Interviewer: Which surface of the target, a winged helix-turn-helix domain-containing protein from Betaproteobacteria, does this 86-residue minibinder cover?

Target: MTHRAAHRRVASPGTSHPNSAAAQRARVLAWLHERPLSTIDAREQIAVMHPAARVMELRHAGHAIITVRSREVATDGTEHNVAKYALVRSARRPK

Starting binder: MTDKEKLIEFLELLLKIKNEDMSEETRKNLKELAKELIDIGNNLLSEFSGDRAKFRKEYPDFAKVYSMMILGEDYDIEELLEKLKQ

Designer: Mainly the strands carrying I66, V68, K84 and V88, plus the loop around P36. Such labels always mean target residues; binder residues go by position. All structures and binding effects here are computed, not measured. Each mutant is built on, and compared with, the best design so far, the reference.

Interviewer: Take K to W at position 18, E to Q at 20 and I to F at 77. The lysine touches V68 and S70, the glutamate pairs with K84, and the isoleucine grazes V68. True or false: predicted binding stays about equal?

Designer: False; it is worse. Both new rings reach V68, but glutamine gives up the K84 salt bridge, which may outweigh that packing.

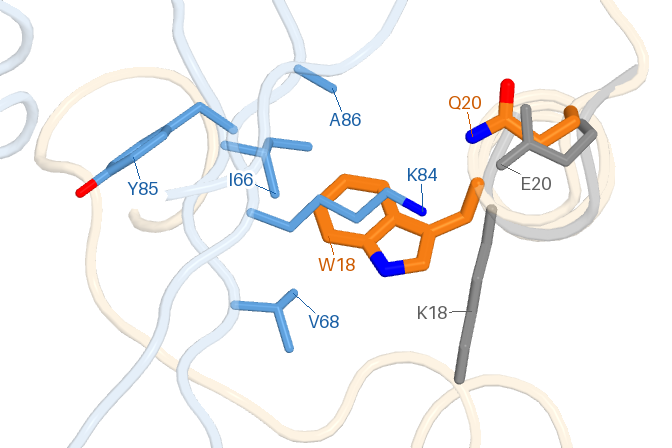
K to W at position 18 and E to Q at 20 near V68 and K84, old binder overlaid on the new pose (old side chains gray, new orange, target blue). The close-ups each come from a single predicted structure, whose polar contacts are dashed; the description keeps to bonds found in a majority of the models.

Interviewer: Position 34 rests on V88, while 70 skims R59, A64 and R89. Would A to E at position 34 with I to T at 70 help or hurt?

Designer: Hurt badly, the predictions say. No reliable pose emerges, so contacts cannot explain why.

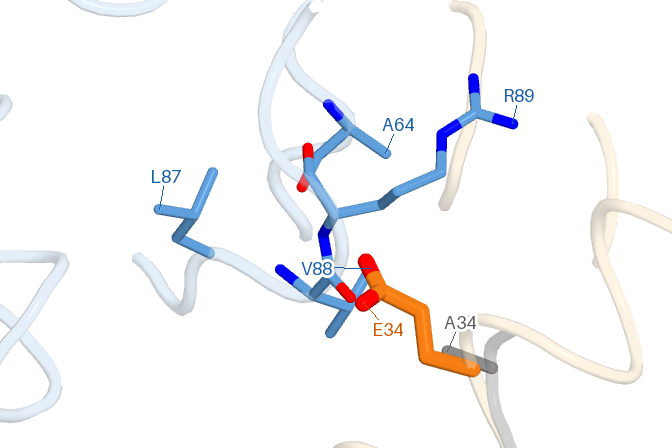
A to E at position 34 near V88 and R89, overlaid on the earlier pose.

Interviewer: Position 38 lies against R89, and 71 grazes R59. How does I to R at position 38 with L to E at 71 fare?

Designer: Far worse, as modelled. The arginine sits beside R89, probably repelling it, and position 69 loses its backbone hydrogen bond to I65.

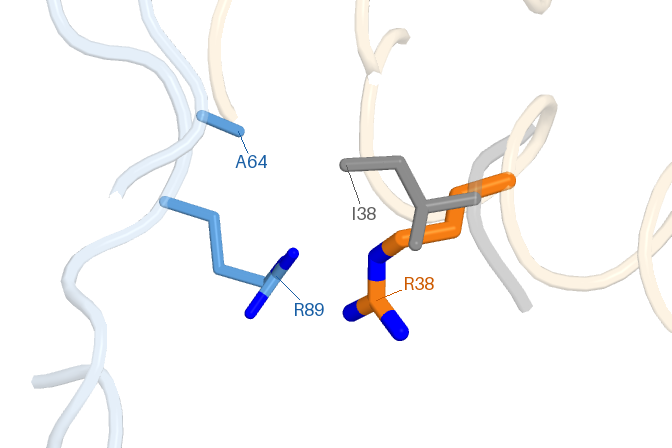
I to R at position 38, with A64 and R89.

Interviewer: Is R to F at position 27 with M to I at 69 likely to hurt? The arginine touches P36 and hydrogen-bonds to E34's backbone; the methionine contacts I65, I66 and V88.

Designer: No, it is predicted to help, and becomes the reference. Phenylalanine spreads over E34, R35, P36 and L87, while isoleucine keeps only I66. The ring plausibly suits that patch, though the substitutions come together.

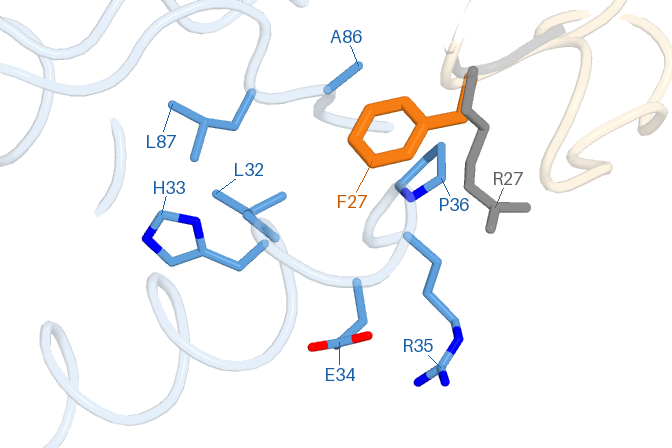
R to F at position 27, with E34, R35, P36 and L87.

Interviewer: Now K to H at position 18, F to R at 27 and M to L at 68. The lysine meets V68 and S70, the ring covers the P36 patch, and the methionine brushes I65 and I66. About equal, true or false?

Designer: False; predicted binding is far worse. Histidine and arginine hydrogen-bond to the target backbone and leucine meets I66, but positions 22 and 27 release P36. That packing may matter more.

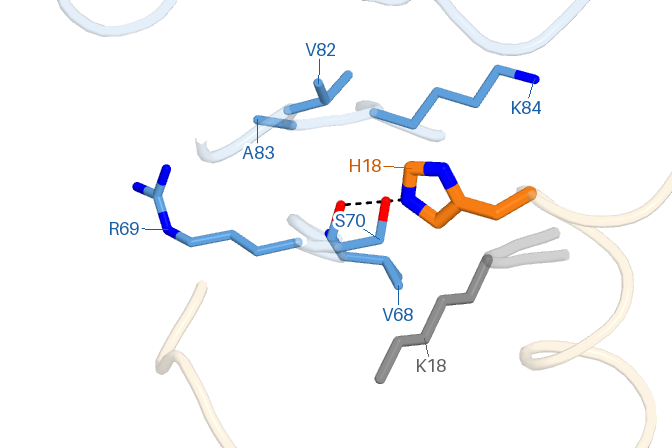
K to H at position 18, with V68, S70 and K84.

Interviewer: Would D to N at position 39, D to E at 74 and E to K at 82 help or hurt? Only 74 has a steady contact, a salt bridge with R69.

Designer: They are predicted to help, giving a new reference. Glutamate keeps the bridge and adds T67, perhaps through its longer reach, though the other substitutions may contribute.

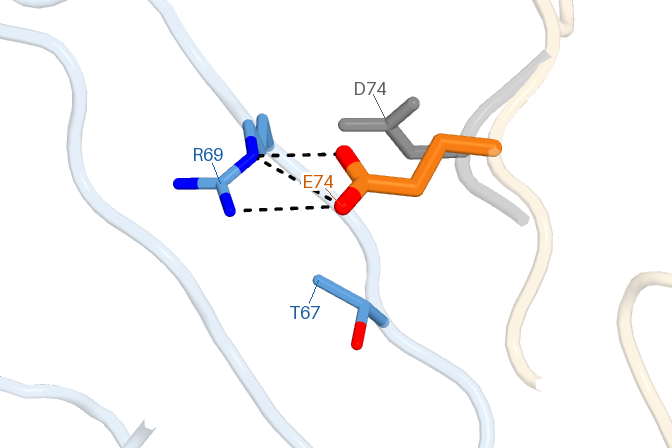
D to E at position 74, with T67 and R69.

Interviewer: Position 18 now lies along V68, R69 and S70, 27 on the P36 patch, and 30 on V88. How do K to A at position 18, F to Y at 27 and L to Q at 30 fare?

Designer: About equally in the predictions, so the reference stays. Tyrosine hydrogen-bonds to the backbones of L32 and L87, and glutamine to that of L87, possibly offsetting alanine's reduced packing.

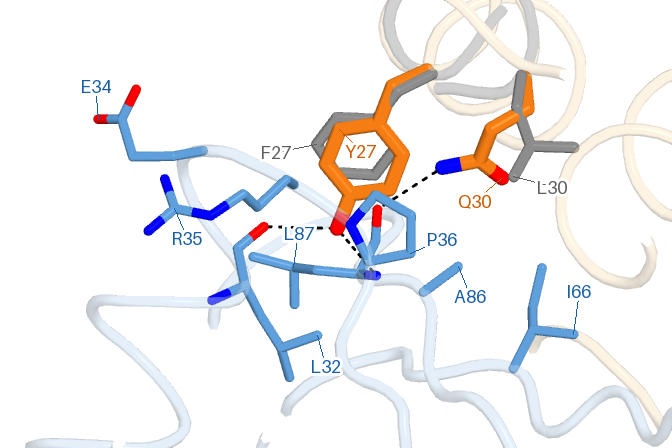
F to Y at position 27 and L to Q at 30, with L32, P36 and L87.

Interviewer: Are F to R at position 27, N to D at 39 and E to D at 74 likely to hurt? The ring covers the P36 patch, the asparagine has no steady partner, and the glutamate holds T67 and R69.

Designer: Yes, a large loss is predicted. Arginine keeps only P36 and aspartate only R69, so thinner packing is the likely cause.

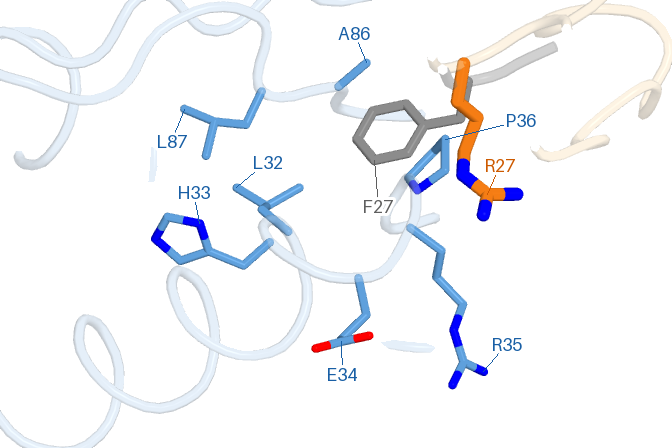
F to R at position 27, with E34, R35 and P36.

Interviewer: Consider L to A at position 14, F to Y at 27 and A to E at 34. Leucine covers I66 and V68, phenylalanine the P36 patch, alanine V88. True or false: this mutant matches the reference?

Designer: False; it is computed to bind far worse. Glutamate pairs with R89, yet position 14 scarcely reaches I66 or V68, and 69 leaves I66. Since tyrosine seems tolerated, I suspect lost hydrophobic packing or the charge beside V88.

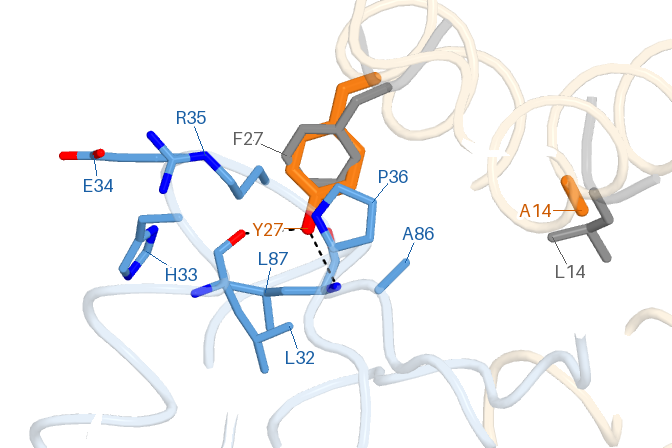
F to Y at position 27 and L to A at 14, with L32, P36 and L87.

Interviewer: Position 10 sits on I66, and the backbone at 17 hydrogen-bonds to K84. Would F to L at position 10 with I to R at 17 help or hurt?

Designer: Hurt greatly, by prediction. Without a trustworthy pose, the cause stays open.

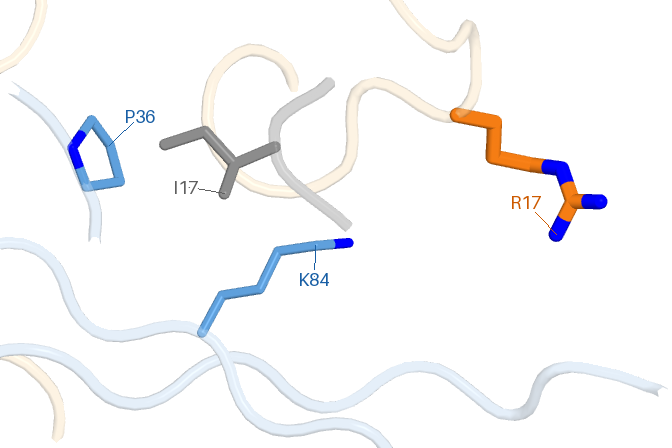
I to R at position 17 near P36 and K84, overlaid on the earlier pose.

Interviewer: How do L to M at position 14, A to F at 34 and G to E at 72 compare with the reference? Leucine touches I66 and V68, alanine touches V88, and glycine skims R59, I65 and T67.

Designer: Far worse, as computed. Methionine keeps both partners, phenylalanine adds A64 and R89, and glutamate pairs with R59. Position 74 loses T67, but the contacts hardly explain such a drop.

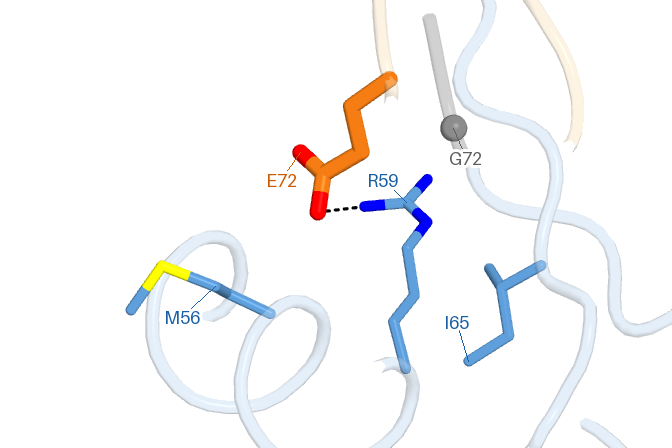
G to E at position 72, with M56, R59 and I65.

Interviewer: Should I expect harm from K to L at position 18, E to K at 20 and G to A at 72? The lysine's backbone and the glutamate's charge both engage K84; the glycine grazes R59.

Designer: Yes, predicted binding falls sharply. Leucine still lies along V68 and alanine meets R59, but the salt bridge and backbone hydrogen bonds to K84 vanish, probably removing an anchor.

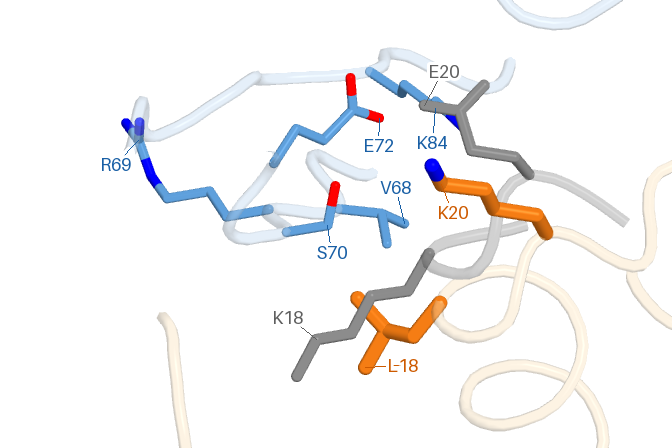
K to L at position 18 and E to K at 20, with V68, E72 and K84.

Interviewer: Next, I to R at position 17, F to L at 27 and I to M at 38, which contact K84, the P36 patch and R89 respectively. Little changes, true or false?

Designer: False; modelled binding is far worse. Arginine finds little to hold, leucine keeps only P36, and methionine adds A64. The binder shifts, pulling positions 10 and 14 off I66, which is probably costly.

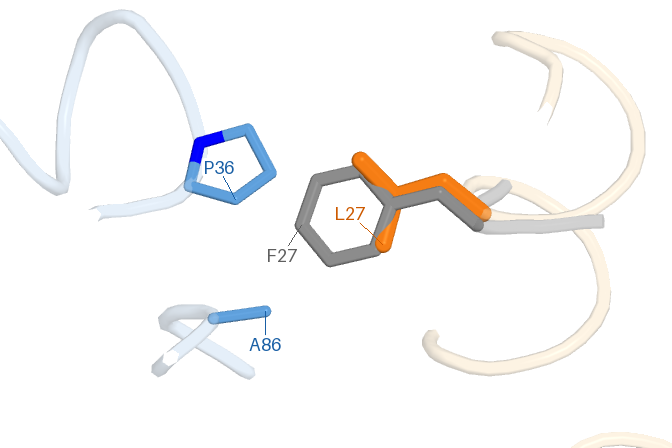
F to L at position 27 near P36 and A86, old binder overlaid on the new pose.

Interviewer: Would F to Y at position 10, K to L at 18 and A to I at 34 help or hurt? They rest on I66, the V68 stretch and V88 respectively.

Designer: They are predicted to hurt severely. The binder has no dependable placement, so I cannot single out a cause.

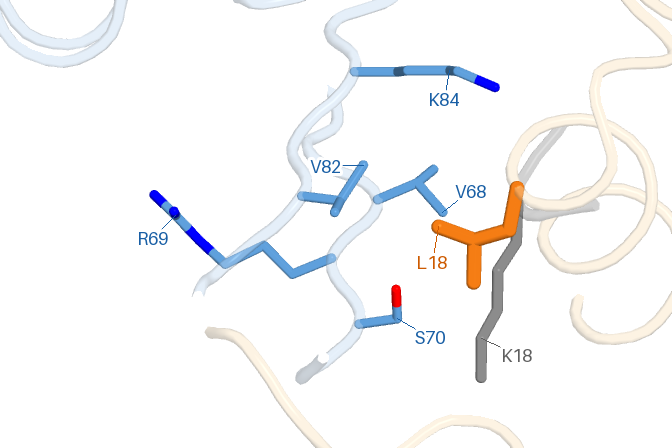
K to L at position 18 near V68 and S70, overlaid on the earlier pose.

Interviewer: Position 20 pairs with K84, and 30 leans on V88. How does E to N at position 20 with L to R at 30 fare?

Designer: Far worse in the predictions. Asparagine hydrogen-bonds to K84, and arginine lies against A86 and V88. Losing a salt bridge and putting charge on nonpolar surface could both hurt.

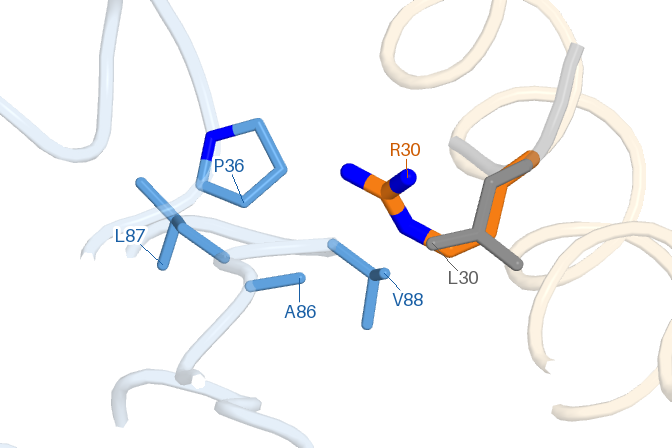
L to R at position 30, with A86 and V88.

Interviewer: Is T to D at position 26 with A to V at 34 likely to hurt? The threonine has no lasting contact; the alanine touches V88.

Designer: No, this mutant is predicted to bind better and becomes the reference. Valine stays on V88, perhaps fitting more snugly. Aspartate makes no steady contact, but could contribute indirectly.

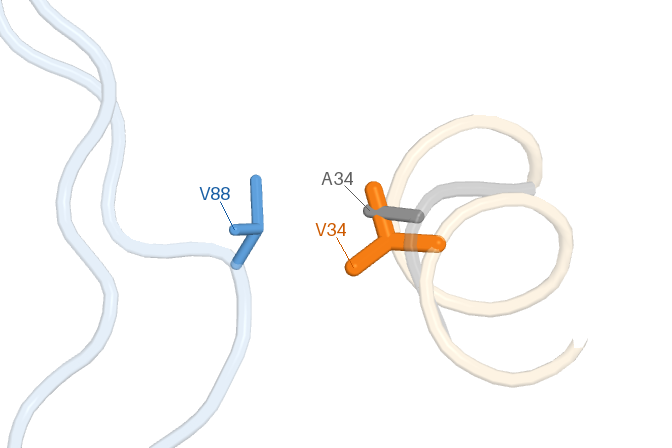
A to V at position 34, with V88.

Interviewer: Which design comes out best overall?

Designer: That one, predicted to be far better than the start. It carries T to D at position 26, R to F at 27, A to V at 34, D to N at 39, M to I at 69, D to E at 74 and E to K at 82.

Final binder: MTDKEKLIEFLELLLKIKNEDMSEEDFKNLKELVKELINIGNNLLSEFSGDRAKFRKEYPDFAKVYSMIILGEEYDIEELLKKLKQ

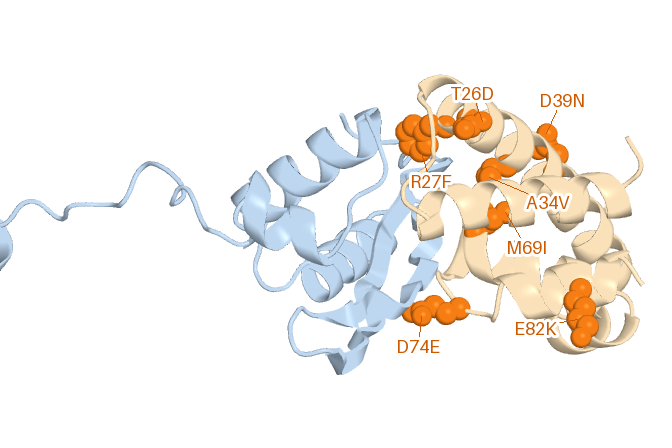
The final complex, target pale blue and binder pale orange, with side chains that differ from the start as orange spheres.

Interviewer: What does this target want from a binder?

Designer: The predictions favor a hydrophobic center: F at position 10, L at 14 and I at 69 on I66, isoleucines at 17 and 77 on V68, and L at 30 with a compact V at 34 on V88. Around it, they favor an aromatic ring at 27 by E34 and R35, lysine at 18 along V68 and S70, and glutamates at 20 and 74 for K84 and R69.

Because the substitutions come in groups, the warnings are tentative. The predictions disfavor shrinking position 14, removing the negative charge at 20, placing glutamate or anything bulkier than valine at 34, and putting arginine at 17, 27, 30 or 38.